Biochemist: This site mixes small apolar side chains with aspartates and an exposed stretch of backbone, so a binder has to cover greasy surface without stranding polar groups. The target is a response regulator receiver domain-containing protein from Sphingomonadales, and the binder is a nanobody, numbered sequentially rather than by an antibody scheme.

The target sequence is: MQTFLILEDEPLIAMDLKMAFEDAGYAAVTTIDNSEAISCIEQSNIEGAILDVSLGGGETCRKTADCLSERKIPFILHTGDLDRVGESLRAIDAPVIAKPRPADDVIAALLTLLGSTKPPVETH

The starting nanobody is: QVQLVESGGGSVQAGGSLRLSCAASGQTFSIVTMGWFRQAPGKEREGVAALNRVIDKTYYADSVKGRFTVSLDNAKNTVYLQMNSLKPEDTALYYCAALVPNLLPDGRIDFDDYWGQGTQVTVSA

Folding the sequences together gives this model.
């Protein structure tokens, strides 16, 4: 079973994303800070991730993004204000989806990104 | 670019059935969701049914659940709406829509909507 990481400190948003993954037949782990997310990456086979750029306490997702990039795990940034976090966004080279966006659309974009790193298979 | 062409609209008495079709052409591999919206005279456009082909999930408005079924033929890039037990309040112009994520040069993903011209469904009492 493919497992995905969610880094999101807003609980309703995290729940929506987790439910979207589970409804689609995947496992998902929700985390609220960089330390928790990095532990999850180290302890699990994470196939991809959705990261909020701005976390509690003025922290950004940069440490988690760096960890994912080192391991070549694809991820998407999911952020509420592109203009306000523009400097943080430039430092993290990954696709960005602005909030709000239905959770199903967000996970579909991530899954499409995963498919683009492998050739499509004839199963549709 | 994606083009959408609806067909199958018409007039039917209450309790009847119709099947709408929407054929997609162009860059159809990019489509993540195909679906149906409707607009009755004097009302706002509303979502009716949709299918997300990436996660294999269907969506229905409460007013049509159990009566309408959305399905997709991937080989023909065609989405269908089977409408059963039709009511006069289902009378509307029905639009096919497609949702396409577009990765921009600056790294943002915008979701583009493509729309058909619409096909009229009229349900008489």
């Amino acid at each position: 079973m493919q497992t995905f990481l969610i880094l999101e400190d807003e609980p309703l948003i995290a729940m929506d994303l987790k439910m979207a993954f589970e409804d689609a037949g995947y496992a998902a782990v929700t985390t609220i800070d960089n330390s928790e997310a990095i532990s999850c990456i180290e302890q699990s086979n994470i196939e991809g991730a959705i990261l909020d750029v701005s976390l509690g306490g003025g922290e950004t997702c940069r440490k988690t993004a760096d960890c994912l990039s080192e391991r070549k795990i694809p991820f998407i940034l999911h952020t509420g204000d592109l203009d306000r976090v523009g400097e943080s966004l430039r430092a993290i080279d990954a696709p960005v989806i602005a909030k709000p966006r239905p959770a199903d659309d967000v996970i579909a974009a991530l899954l499409t990104l995963l498919g683009s790193t492998k050739p499509p298979v004839e199963t549709h | 670019q994606v083009q959408l062409v609806e067909s199958g609209g018409g007039s039917v008495q209450a309790g009847g059935s119709l099947r709408l079709s929407c054929a997609a052409s162009g860059q159809t591999f990019s489509i993540v969701t195909m679906g149906w919206f409707r607009q009755a005279p004097g009302k706002e456009r509303e979502g009716v049914a949709a299918l997300n082909r990436v996660i294999d999930k269907t969506y229905y408005a409460d007013s049509v659940k159990g009566r309408f079924t959305v399905s997709l033929d991937n080989a023909k890039n065609t989405v269908y709406l089977q409408m059963n037990s039709l009511k006069p309040e289902d009378t509307a112009l029905y639009y096919c829509a497609a949702l396409v994520p577009n990765l921009l040069p600056d790294g943002r993903i915008d979701f583009d909507d493509y729309w058909g011209q619409g096909t009229q469904v009229t349900v008489s009492a």

Structural biologist: Every structure and effect here is predicted, and none rests on a binding measurement. Each candidate is compared with the current lead, initially that starting nanobody.

Biochemist: Binder Tyr59, in CDR2, hydrogen-bonds to target Asp104 and rests against it. Should I expect Y59S to leave binding intact, or change it?

Structural biologist: Change it, much for the worse, by prediction. No reliable binding pose emerges. Serine keeps a hydroxyl but is probably too short to reach the carboxylate.

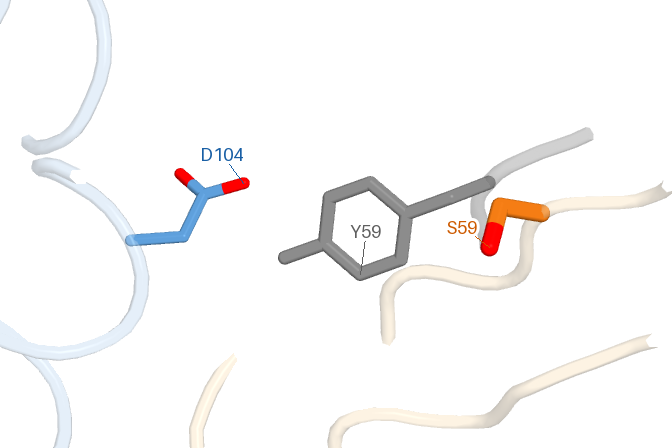
Y59S beside target Asp104, with the old side chain gray, the new one orange and the target blue. In every panel, a dashed line is a polar contact in that particular model; the text counts only contacts that most of the models share.

Biochemist: Binder Asn102, in CDR3, has no stable target contact. How do you evaluate the effect of N102T on affinity?

Structural biologist: There is no discernible effect on predicted affinity. Threonine finds no steady partner either, which may explain the tolerance. The current lead stays.

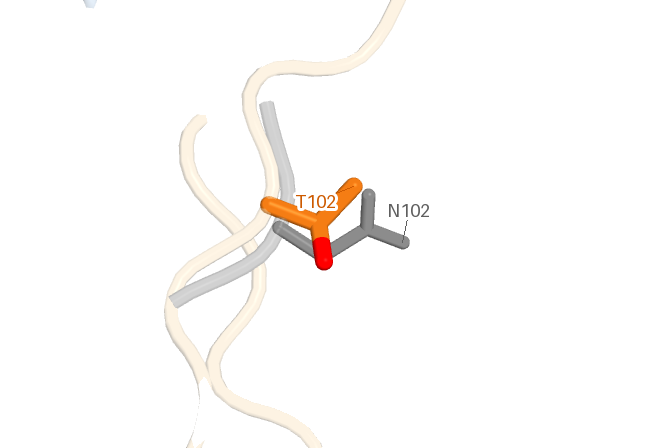
N102T, with no target residue near enough to draw.

Biochemist: Binder Ile109, in CDR3, lies against target Pro95 and Ile97 and makes a backbone hydrogen bond with target Val96. Would I109A outcompete the current lead?

Structural biologist: No, it is predicted to lose, and its placement becomes uncertain. Alanine has the same backbone groups, so the larger side chain probably supplies packing that holds them against the target strand.

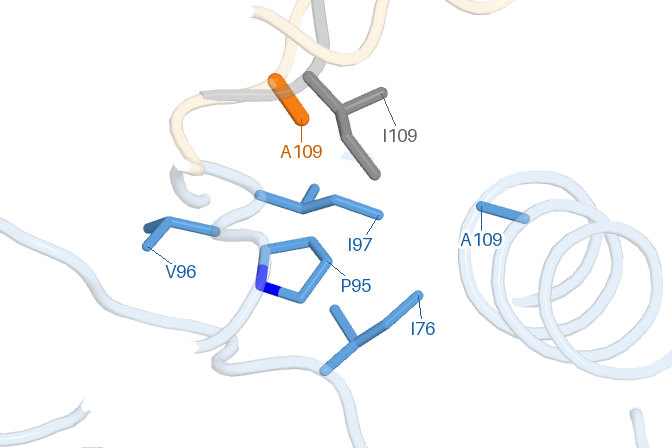
I109A overlaid on the earlier pose, with target Ile76, Pro95, Val96, Ile97 and Ala109.

Biochemist: Binder Val54, in CDR2, touches target Ala108 and Leu111. What's the effect of V54A on binding?

Structural biologist: Negative, and strongly so in the prediction. The nanobody has no convincing pose. Removing two methyl groups likely leaves this apolar patch of helix poorly covered.

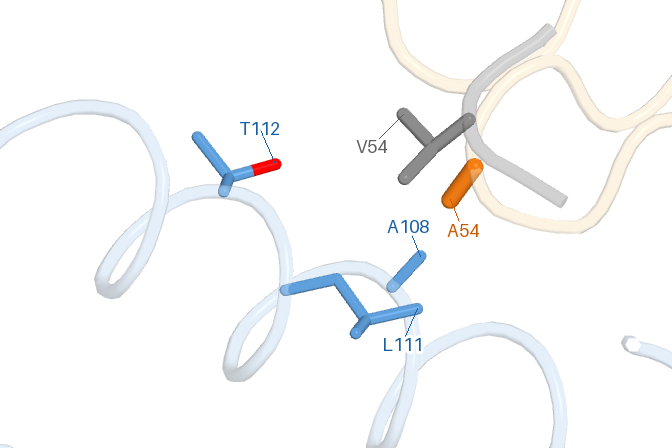
V54A overlaid on the earlier pose, with target Ala108, Leu111 and Thr112.

Biochemist: Binder Phe111, in CDR3, sits against target Ile97, Arg101 and Asp105. Does F111S strengthen binding?

Structural biologist: No, predicted binding gets far weaker, with no dependable pose. The ring presumably covers the isoleucine and the hydrocarbon portions of the charged residues, a surface that small, polar serine cannot span.

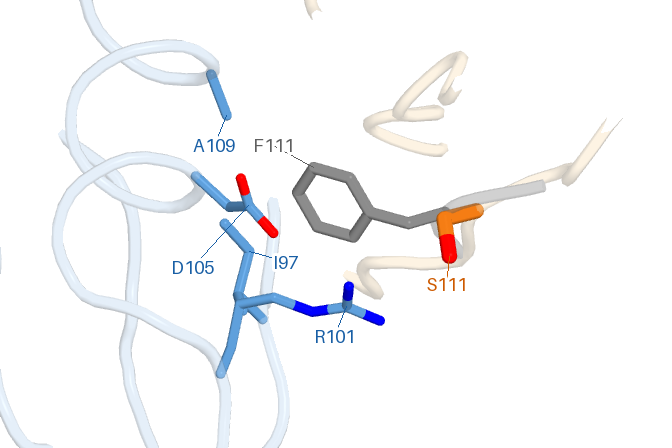
F111S overlaid on the earlier pose, with target Ile97, Arg101, Asp105 and Ala109.

Biochemist: Now take N52R, Y59N and F111M together. Binder Asn52, in CDR2, grazes target Asp104 and Ala108, while the two aromatics make the contacts described. Would leaving this candidate off a panel mean missing a better binder?

Structural biologist: No, drop it; predicted binding declines sharply and the pose is unresolved. Arginine may crowd the interface while both rings are lost, but the blame cannot be divided.

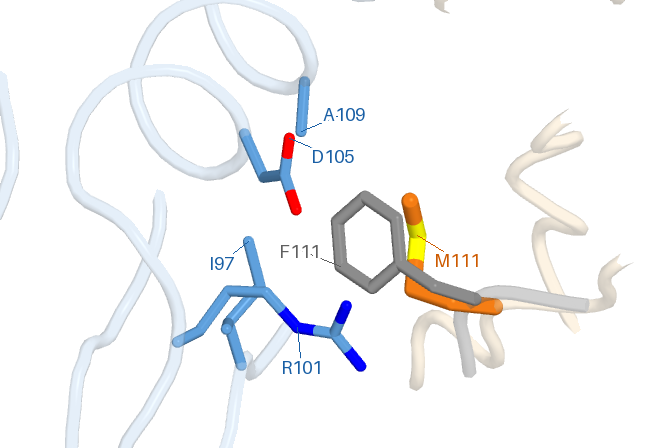
F111M overlaid on the earlier pose, with target Ile97, Arg101, Asp105 and Ala109.

Biochemist: In the binder's CDR1, Val32 brushes target Thr112 and Phe29 has no steady contact, nor does Asp56 in CDR2. Should I expect F29S, V32I and D56G together to change binding?

Structural biologist: Yes, for the better by prediction, and this becomes the current lead. Binder Ile32 now meets target Asp105 and Ala108, although binder Lys57 loses its packing against target Asp104. The other new residues make no steady contact. Isoleucine's extra carbon may improve the fit, but no substitution is isolated.

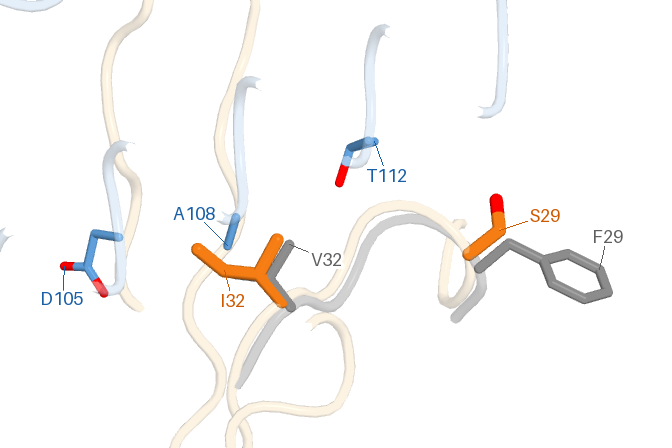
V32I and F29S, with target Asp105, Ala108 and Thr112.

Biochemist: Alongside those Ile32 contacts, binder Ile55 in CDR2 nestles against target Ala24, Asp104 and Ile107, and binder Arg108 in CDR3 skims target Leu82 and Val96. Evaluate I32L, I55V and R108T together.

Structural biologist: Predicted affinity decreases greatly, and no clear pose remains. Even conservative aliphatic swaps alter branching and reach, which could spoil the fit, though losing the arginine may also matter.

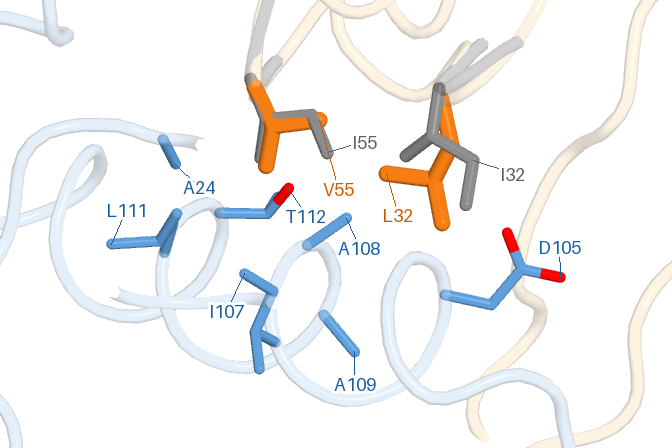
I55V and I32L, with target Ala24, Asp105, Ile107, Ala108, Ala109, Leu111 and Thr112.

Biochemist: Return to binder Phe111, against target Ile97, Arg101 and Asp105. Would F111W outcompete the current lead?

Structural biologist: Plausibly not; they look evenly matched in the prediction. Tryptophan touches the same residues, suggesting that either ring covers this surface adequately. Phenylalanine stays.

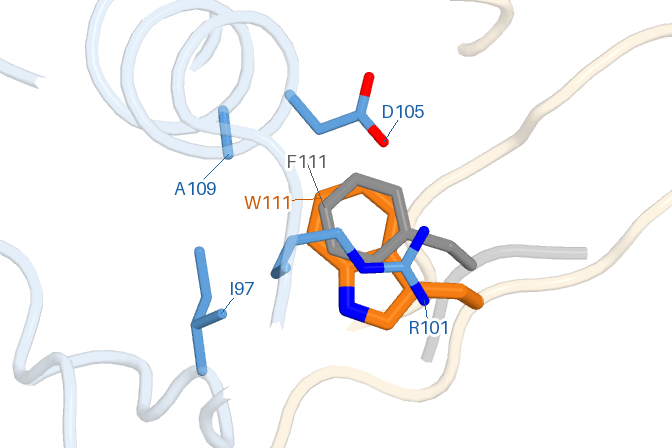
F111W, with target Ile97, Arg101, Asp105 and Ala109.

Biochemist: Binder Ile32 contacts target Asp105 and Ala108, while binder Gly56 and CDR3's Asp110 lack steady partners. What's the effect of I32V, G56D and D110E?

Structural biologist: Negative, as modelled. The pose shifts, and none of the new residues holds a target contact. That fits a useful role for Ile32, though the accompanying substitutions could contribute.

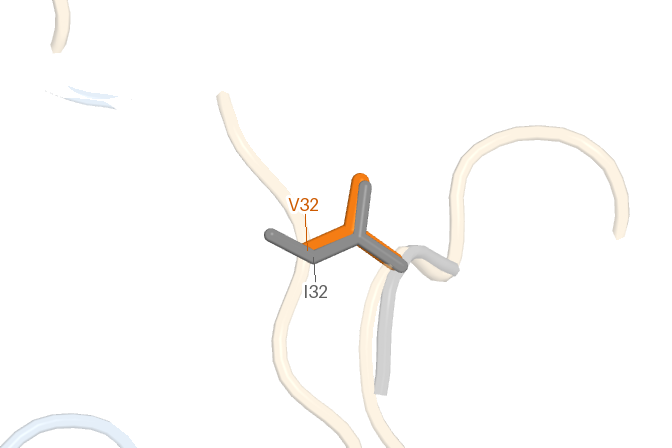
I32V, with the old binder overlaid on the new pose and no target residue near enough to draw.

Biochemist: Binder Pro101, in CDR3, makes no lasting target contact. Does P101L strengthen binding?

Structural biologist: Yes, it strengthens predicted binding and joins the current lead. Leucine reaches target Ala109. An alanine's small side chain leaves room on the helix surface, which leucine likely fills; removing proline's backbone constraint might help too.

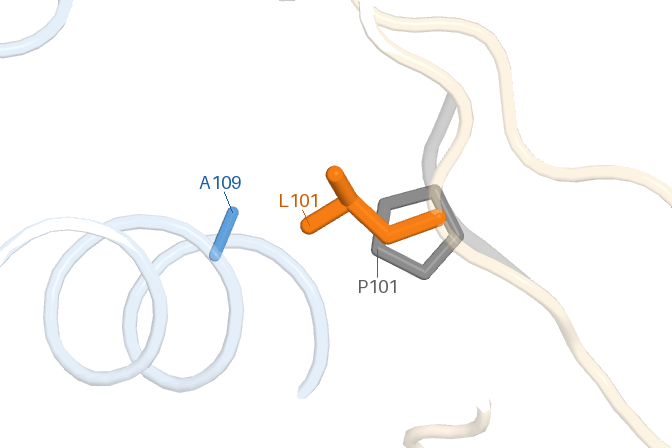
P101L, with target Ala109.

Biochemist: Binder Ile55 sits by target Ala24, Asp104 and Ile107, binder Tyr59 hydrogen-bonds to that aspartate, and binder Arg108 grazes target Val96. Would skipping the combination of I55P, Y59M and R108M mean missing a better binder?

Structural biologist: No, computed binding declines steeply, leaving no trustworthy pose. Proline may distort CDR2, and methionine cannot replace tyrosine's hydroxyl, but the individual effects are not separated.

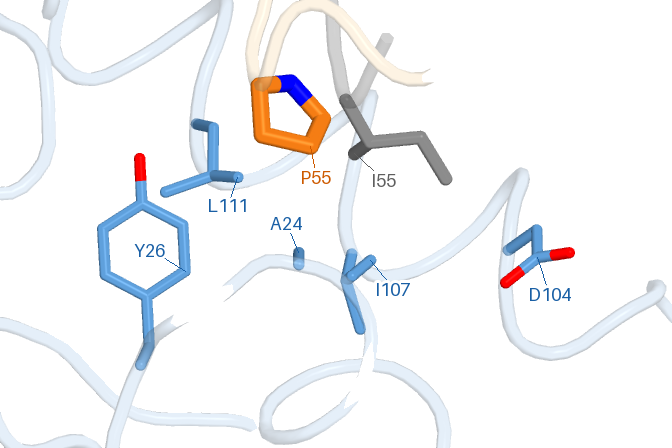
I55P, with target Ala24, Tyr26, Asp104, Ile107 and Leu111.

Biochemist: Binder Asp112, in CDR3, has no steady partner on the target. Should I expect D112Y to leave binding intact, or change it?

Structural biologist: Change it, for the better, according to the prediction, so it is carried forward. Tyrosine has no steady target contact either, and the contacts do not explain the gain.

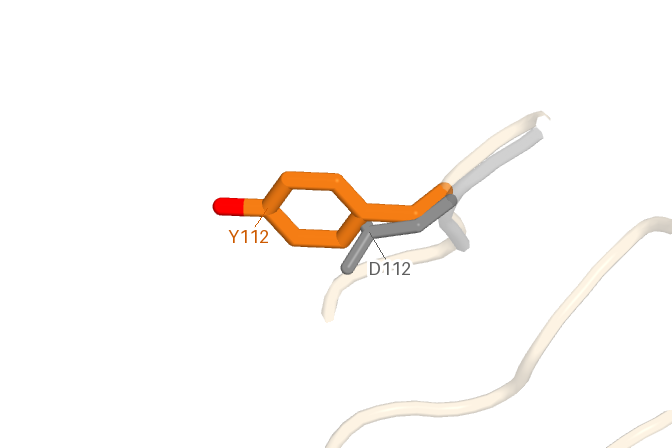
D112Y, with no target residue near enough to draw.

Biochemist: Binder Val54 still rests on target Ala108 and Leu111. Evaluate V54A in the current lead.

Structural biologist: Predicted affinity decreases. Alanine keeps target Ala108 but loses Leu111, while binder Phe111 picks up target Ala109. A pose survives this time, perhaps supported by the accumulated substitutions, yet valine's reach appears useful in both backgrounds.

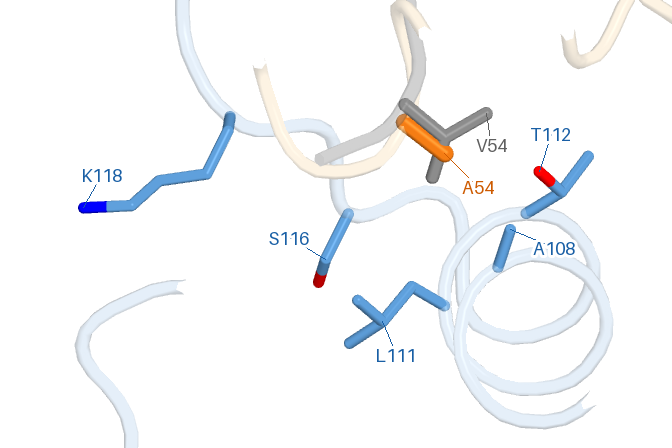
V54A, with target Ala108, Leu111, Thr112, Ser116 and Lys118.

Biochemist: Binder Tyr59 retains its hydrogen bond to target Asp104. Would Y59A outcompete the current lead?

Structural biologist: No, it is expected to lose. Alanine makes no stable contact. Together with the serine result, this suggests that the aspartate favors a donor held out on a long side chain.

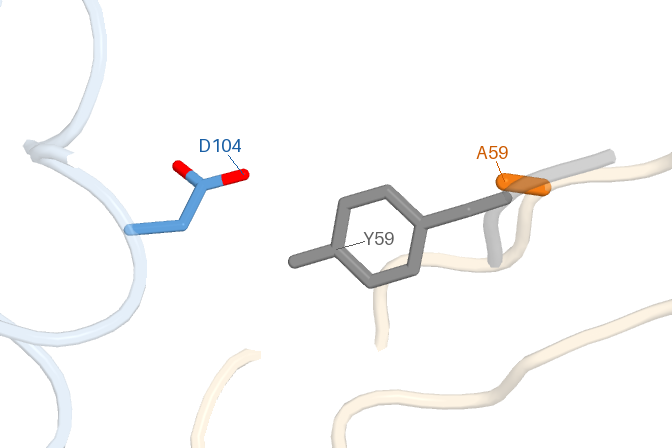
Y59A, with target Asp104.

Biochemist: Binder Arg108 lightly touches target Val96. What's the effect of R108G?

Structural biologist: Negative, by prediction. Glycine keeps that glancing contact, so the contacts offer no explanation. A second glycine beside binder Gly107 might make the loop too flexible.

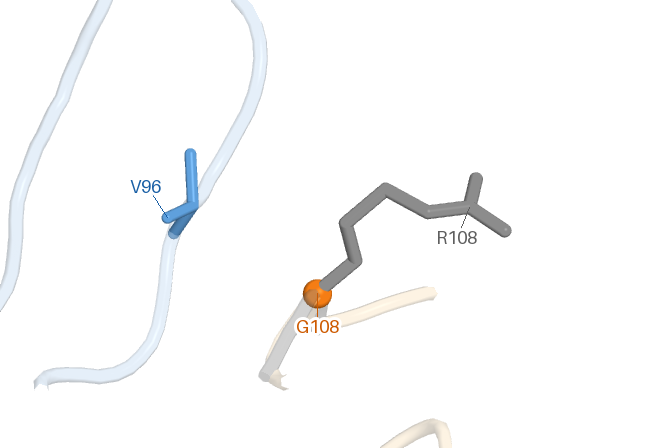
R108G, with target Val96.

Biochemist: Binder Leu101 lies against target Ala109. Does L101F strengthen binding?

Structural biologist: No, predicted binding stays about the same, and leucine is kept. Phenylalanine reaches target Ala109, Thr112 and Leu113, and binder Ile32 regains packing with target Ala108. Leucine may already provide most of the useful burial, so extra contacts need not add anything.

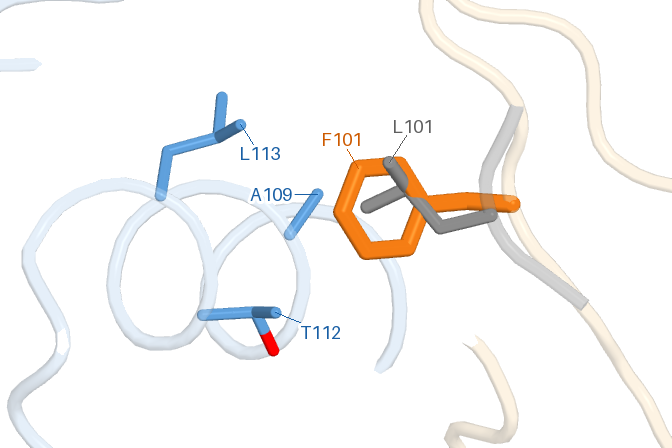
L101F, with target Ala109, Thr112 and Leu113.

Biochemist: Which design comes out best overall?

Structural biologist: The one carrying F29S, V32I, D56G, P101L and D112Y. It is predicted to bind far better than the starting nanobody, and its interface is modelled with confidence.

Its sequence is: QVQLVESGGGSVQAGGSLRLSCAASGQTSSIITMGWFRQAPGKEREGVAALNRVIGKTYYADSVKGRFTVSLDNAKNTVYLQMNSLKPEDTALYYCAALVLNLLPDGRIDFYDYWGQGTQVTVSA

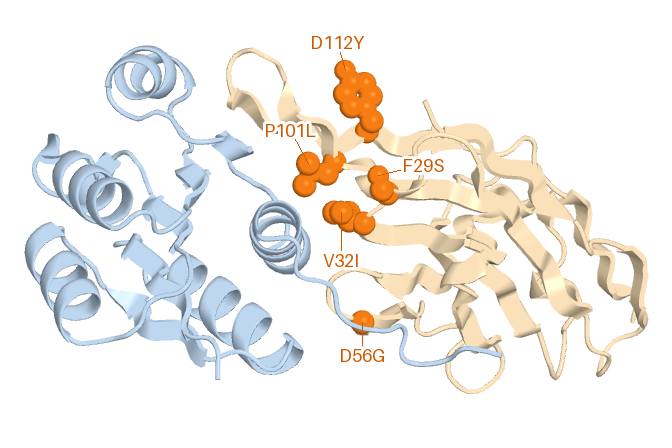
The final complex, with the target pale blue, the binder pale orange and side chains that differ from the start as orange spheres.

Biochemist: So what does this target want from a binder?

Structural biologist: The predictions favor apolar coverage of its helical face, with polar partners for target Asp104. In the binder's CDR2, that means Val54 against target Ala108 and Leu111, and Ile55 against target Ala24, Asp104, Ile107 and Ala108. Binder Tyr59 gives the aspartate a hydrogen bond and binder Lys57 gives it a salt bridge, although neither Ile55 nor Lys57 is tested alone.

In CDR3, they favor backbone pairing of binder Gly107 and Ile109 with target Val96, while binder Leu103 and Ile109 cover target Pro95. Binder position 111 suits an aromatic ring, and position 101 a sizeable hydrophobe reaching target Ala109. Binder Ile32, against target Asp105, is favored as part of a group, and binder Tyr112 and Arg108 for reasons the contacts leave open.

The predictions argue against shrinking binder positions 54, 59, 109 or 111, or putting glycine at 108. They also show no gain from enlarging binder Leu101 to phenylalanine or Phe111 to tryptophan.